Researcher: The binder covers a patch of strands and loops on a bacterial lipoyl-binding domain-containing protein.
Target: MQLRIPVALQDENVKCDVRGLEIEVGQQINSGDYIAELRYEVLSDVPLDCPVVLFGDLIAQAGGTVISIATELTGPMGMVIAEIGEETGDFPVTFETM
Starting binder: NRSEESRRRQFEFLLKEAERVLDIIEKIMEEGGEEYEEELEKHIDFFFRLLRIAAKFAVDPQSREEINRLLRRFRAIMEEN

Computed backbone of the complex, before any changes:
């Protein structure tokens, strides 16, 4: 199953960064496990005094074995950041804002 | 609860940023000129993007009224200029 950055904002121009990734290849993860911190930046065509950012925690909602982790951890919402288990489909996660 | 408090903080942050963008829109409208038309359009687009995102975090009627207040201010700025 594909572990994706949650589509948590209703906006196309969002850059996401995965920080503090706490999973590794071969690890068995369980529902409720912490995966990473996510930073969502709302990109702007206009000058800003400071970036418009949201932070939150990426939490597993199912179990599985980490098969692979992406080498690139910056990109759009919905980007695949890990493969969990052998099944097809999307690995269930939640985004919990801080 | 904690989730509701977190959503309220996000809402307030987004609303504050939207208000800052609206202040800039007002200034652009007051200064005028065709050379500012593209800049104005970009700020208006960003203002509505921020409000759309903020609406996701609007957990109560007061939050929705705060969005409506900014929309009324936007309309007034456009109609005055």
């Amino acid at each position: 199953m594909q572990l994706r950055i949650p589509v948590a904002l209703q906006d196309e121009n969002v850059k996401c960064d995965v920080r503090g990734l706490e999973i590794e290849v071969g690890q068995q993860i369980n529902s409720g496990d912490y995966i990473a911190e996510l930073r969502y930046e709302v990109l702007s065509d206009v000058p800003l005094d400071c970036p418009v950012v949201l932070f939150g925690d990426l939490i597993a909602q199912a179990g599985g074995t980490v098969i692979s982790i992406a080498t690139e951890l910056t990109g759009p919402m919905g980007m695949v950041i890990a493969e969990i288990g052998e099944e097809t489909g999307d690995f269930p996660v939640t985004f919990e804002t801080m | 609860n904690r989730s509701e408090e977190s959503r309220r903080r996000q809402f307030e942050f987004l609303l504050k940023e939207a208000e800052r963008v609206l202040d800039i829109i007002e200034k652009i409208m007051e200064e005028g000129g065709e050379e500012y038309e593209e800049e104005l359009e970009k700020h208006i687009d960003f203002f509505f993007r921020l409000l759309r995102i903020a609406a996701k975090f609007a957990v109560d009627p007061q939050s929705r009224e705060e969005i409506n207040r900014l929309l009324r201010r936007f309309r007034a700025i456009m109609e005055e200029n």

Modeller: That patch mixes valines and leucines with acidic loop residues, and the binder's first two helices lie across it. Structures and binding effects here are computed, not measured. Each candidate is compared with the template, the best design so far.

Researcher: What's R49E+F57M likely to do to binding?

Modeller: Likely diminish it greatly, with no reliable placement on the target. Binder R49 forms a salt bridge with target D11 and hydrogen bonds to the N13 and L43 backbone. Glutamate would face like charge, while methionine removes the ring against target L54. Either could be responsible.

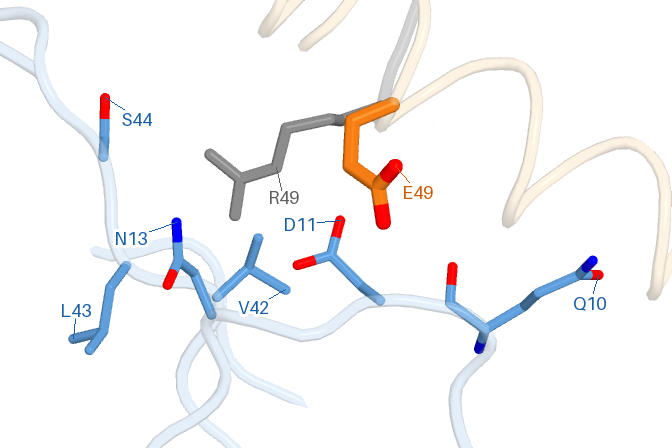
R49E overlaid on the template's pose near target D11, N13 and L43, with old side chains gray, new ones orange and target residues blue. Each close-up shows one of several predicted models, with close polar atoms joined by dashes; the description keeps to bonds found in a majority of the models.

Researcher: Summarise the consequence of K42N+K56W.

Modeller: Essentially unaltered predicted binding. Asparagine loosens the lysine's contact with target D45, and tryptophan only grazes target A8 and Q10. Helix 1 gains contacts elsewhere, but the template stays.

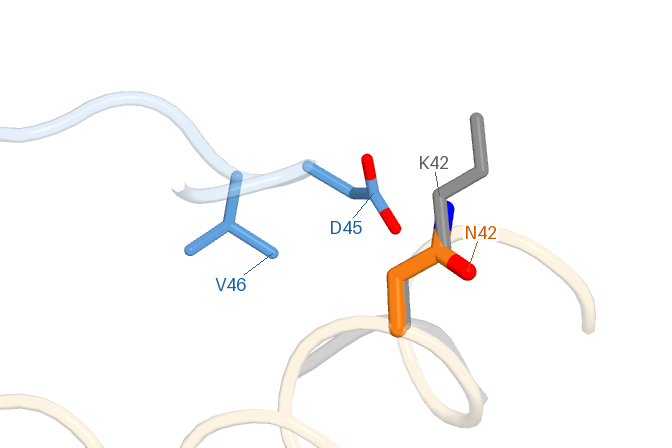
K42N beside target D45 and V46.

Researcher: F46Y+R52N: good idea or bad?

Modeller: Bad in prediction: binding drops sharply and the pose becomes uncertain. Binder F46 nestles among target V42, S44, V46 and L48, where a hydroxyl may be unwelcome. Asparagine also gives up R52's charge pairing with target D11.

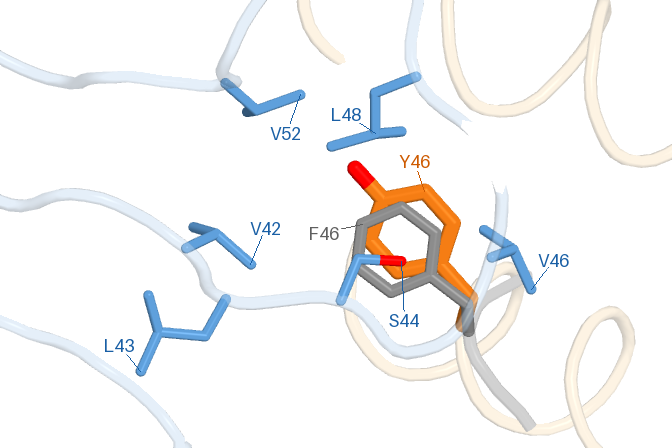
F46Y among target V42, V46 and L48.

Researcher: Would R9Y+F13D bind any differently from the template?

Modeller: Yes, more weakly in the model, without a dependable pose. Binder R9 only brushes target M98, whereas F13 rests against target V52. Putting a charge against that valine is the likelier cost.

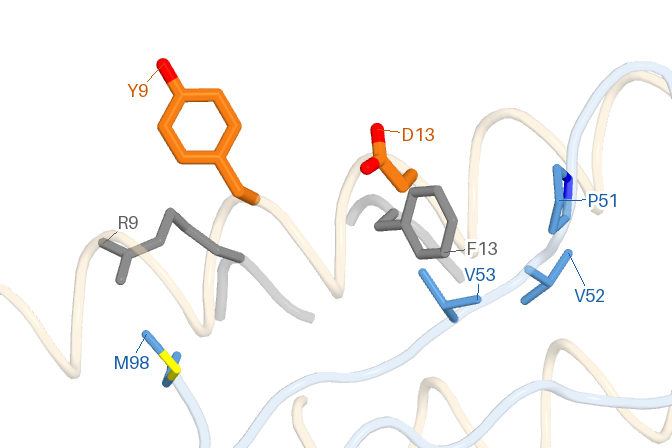
F13D and R9Y with target V52 and M98.

Researcher: What should we expect from F13Y+K56V?

Modeller: Much stronger predicted binding, making this the template. Tyrosine keeps the ring against target V52 and adds a hydrogen bond to the V53 backbone. Valine settles against target Q10, where lysine only skimmed L9. Both could contribute.

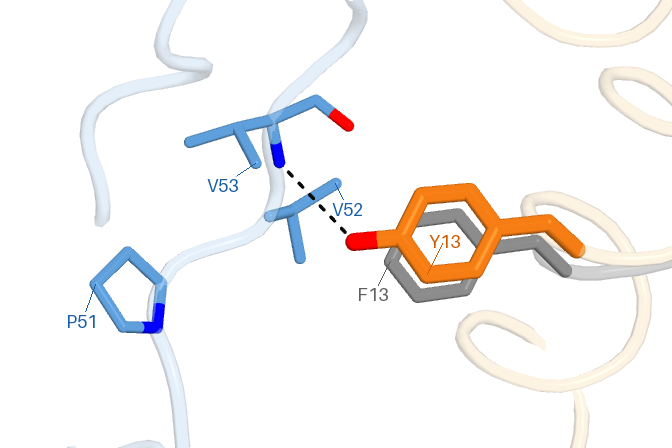
F13Y beside target V52 and V53.

Researcher: Sum up L14Y+E17K+L50F for binding.

Modeller: Greatly reduced, by prediction, with no trustworthy pose. In the template, L14 meets target L54, E17 meets V52, and L50 lies lightly against V42 and V52. Larger rings might crowd this surface, though the charge reversal could matter too.

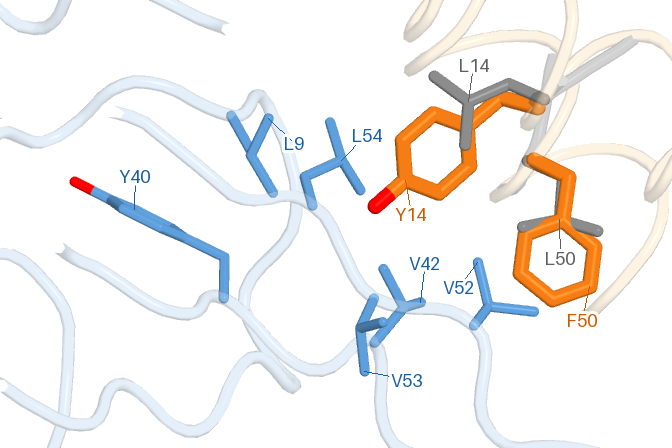
L14Y and L50F overlaid on the template's pose near target V42, V52 and L54.

Researcher: Is R20K+D45N+A55K a good idea or a bad one?

Modeller: Good: predicted affinity rises, and all three carry forward. None of these binder positions holds a steady target contact before or after, and V56 loses its hold on target Q10, so contacts don't explain the gain. Added positive charge might suit this acidic target.

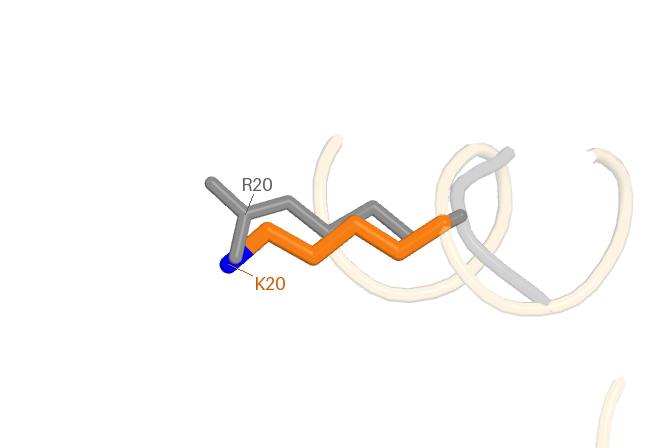
R20K, with no target residue near enough to draw.

Researcher: Would Y13Q+L14A alter binding?

Modeller: Yes, it is predicted to be far weaker, with the placement unresolved. Glutamine removes the ring against target V52, and alanine shortens the side chain reaching L54. Helix 1 plausibly loses too much hydrophobic contact.

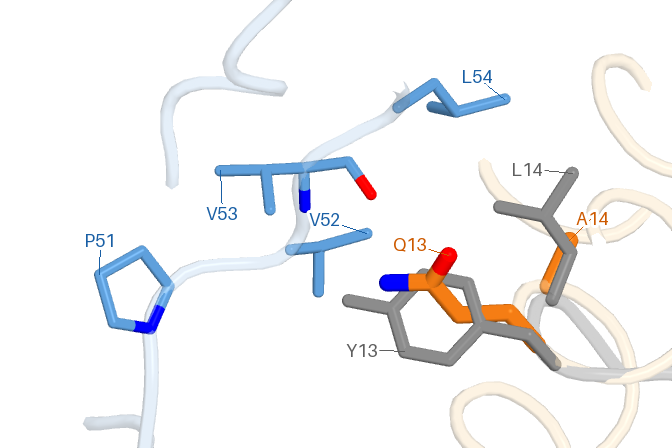
Y13Q and L14A overlaid on the template's pose near target V52, V53 and L54.

Researcher: What's Q10A+S63L likely to do?

Modeller: Likely enhance binding, so this becomes the template. The binder's glutamine lies against target L54 and T97, while alanine just grazes L54. Position 63, in helix 3, has no steady contact either way, and binder S6 loses target M98. Contacts don't account for the improvement, though both replacements generally favor helices.

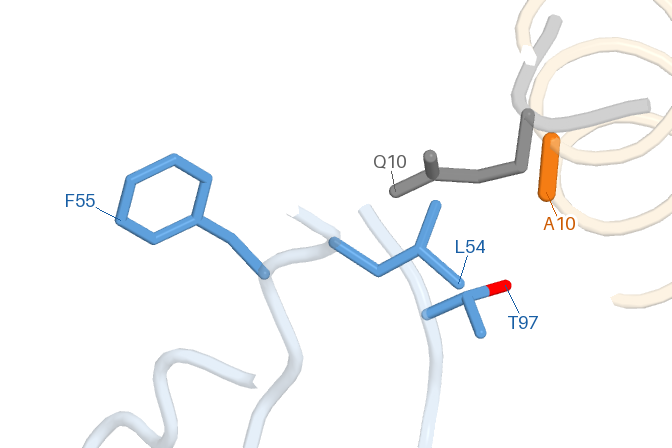
Q10A beside target L54 and T97.

Researcher: Summarise the effect of R52W+V56T+F57E.

Modeller: Reduced predicted binding. The template's F57 touches target L9, L54 and T97, but glutamate only brushes A8. Tryptophan loosens position 52's contact with target Q10, while threonine gains one there. Losing the ring from a largely hydrophobic site probably matters, though it isn't isolated.

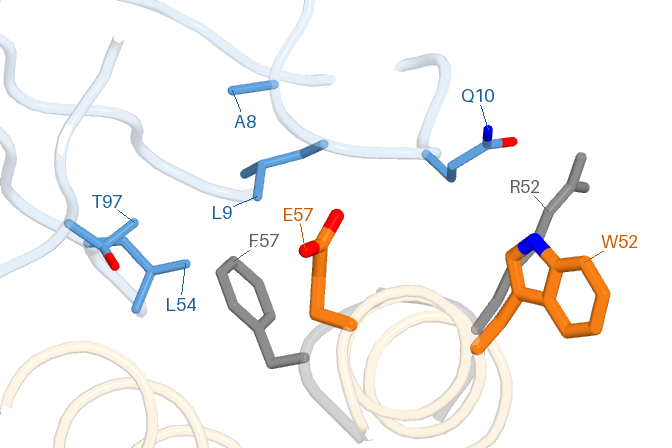
F57E and R52W near target L9, Q10 and L54.

Researcher: L50F+F57W: good or bad for binding?

Modeller: Bad, as modelled: a steep drop and no convincing pose. Both enlarge hydrophobic side chains, one facing target V42 and V52, the other L9, L54 and T97. There may be too little room.

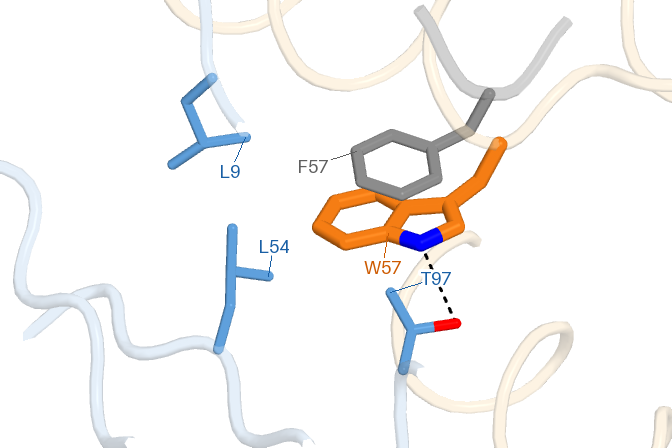
F57W beside target L9, L54 and T97.

Researcher: Would S6G+A58V+A76E bind any differently?

Modeller: Essentially no differently in prediction, so the template stands. Glycine, like serine, only skims target T97, now with M98 too. Binder positions 58 and 76 make no lasting target contact.

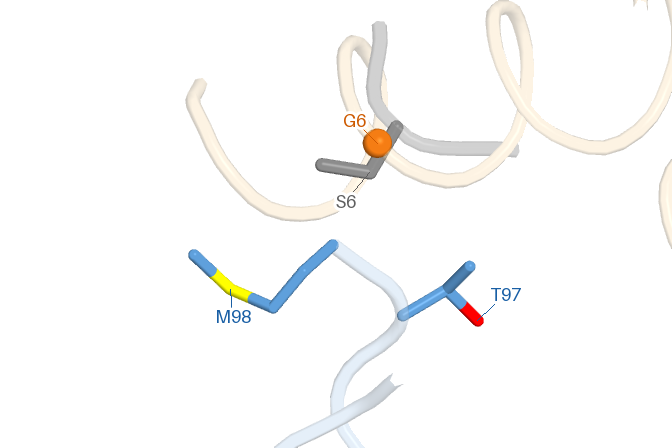
S6G beside target T97 and M98.

Researcher: What's the likely effect of R9L+L50F?

Modeller: Likely much weaker binding, with no settled pose. Binder R9 has only a glancing contact with target M98. Every candidate carrying L50F falls sharply, suggesting crowding near target V42 and V52, although it never appears alone.

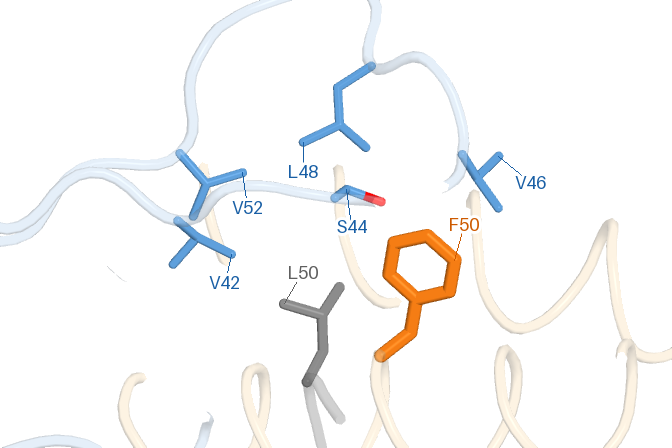
L50F near target V42, L48 and V52.

Researcher: Give the binding consequence of L14K+E17D+L50M.

Modeller: A large predicted reduction, again without a credible pose. Lysine brings charge toward target V52 and L54, aspartate shortens the reach to V52, and methionine reshapes the side chain near V42. Any could disturb the hydrophobic fit.

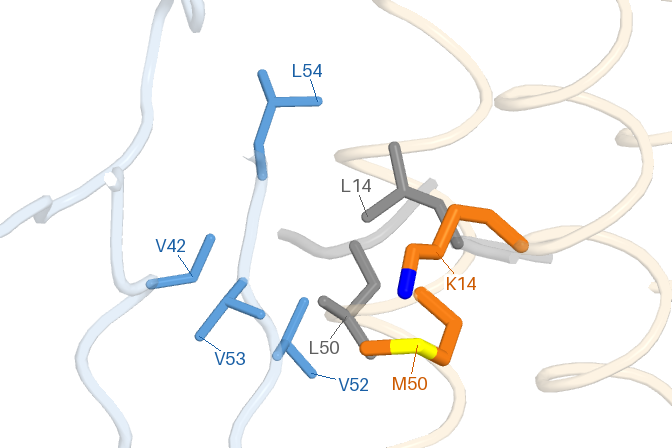
L14K and L50M near target V42, V52 and L54.

Researcher: S6G+E17Q: good idea or bad?

Modeller: Neither, really: predicted binding holds steady and the template remains. Glutamine keeps glutamate's contact with target V52, suggesting the charge is dispensable. Glycine grazes target T97 and M98, and binder R7 and Y13 gain hydrogen bonds without evident benefit.

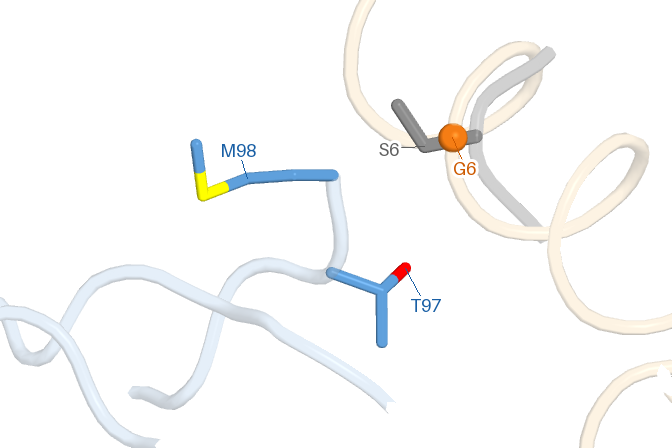
S6G near target T97 and M98.

Researcher: Would N1S+S6G+E17Q bind differently from the template?

Modeller: No, about the same in the model, so it isn't kept. Binder position 1 has no steady contact and Q17 still meets target V52. The backbones of binder G6 and R7 hydrogen bond to target T97, apparently adding little.

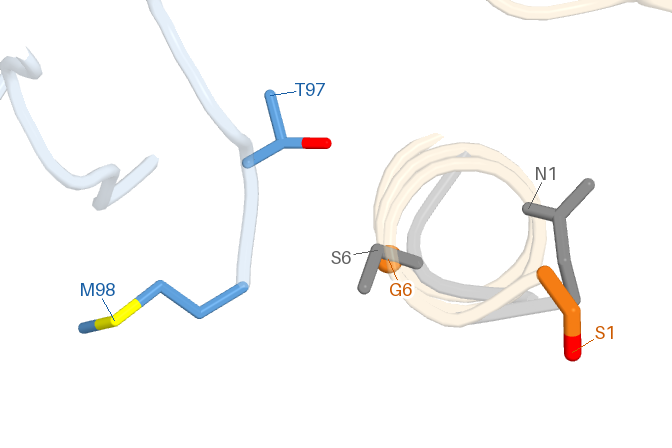
S6G and N1S, with target T97 and M98.

Researcher: Which design comes out best?

Modeller: The one carrying Q10A+F13Y+R20K+D45N+A55K+K56V+S63L, predicted to bind far better than the start, with a confidently modelled interface.
Final binder: NRSEESRRRAFEYLLKEAEKVLDIIEKIMEEGGEEYEEELEKHINFFFRLLRIAKVFAVDPQLREEINRLLRRFRAIMEEN

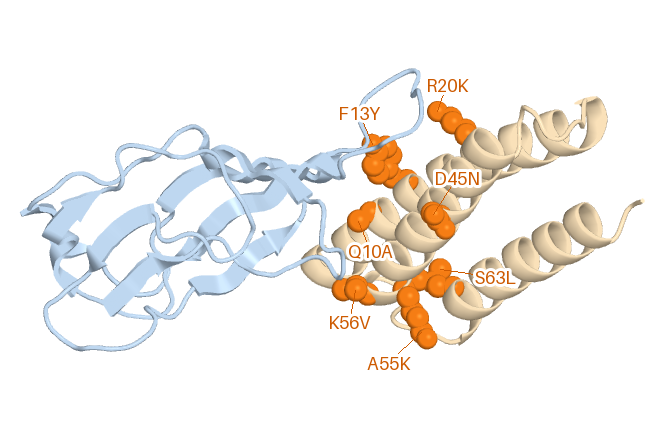
The final complex, with the target pale blue, the binder pale orange and changed side chains as orange spheres.

Researcher: What does this target want from a binder?

Modeller: The predictions favor closely fitting hydrophobic side chains with polar anchors beside them. On helix 1, Y13 covers target V52 and L54 and hydrogen bonds to the V53 backbone, while glutamate or glutamine at 17 reaches V52. On helix 2, F46 sits among target V42, V46 and L48, I53 meets L9, D11 and V42, and F57 meets L9, L54 and T97. Binder R49 supplies positive charge for target D11 and hydrogen bonds to the loop backbone. Binder K42, H43 and R52 add contacts with target D45, V46 and Q10 respectively.

The predictions also favor keeping leucine at binder positions 14 and 50, while position 6 tolerates glycine. They discourage acids at 13, 49 and 57, a lost ring at 13, and extra bulk at 50 or 57. Since changes always come in groups, each single-position preference remains an inference.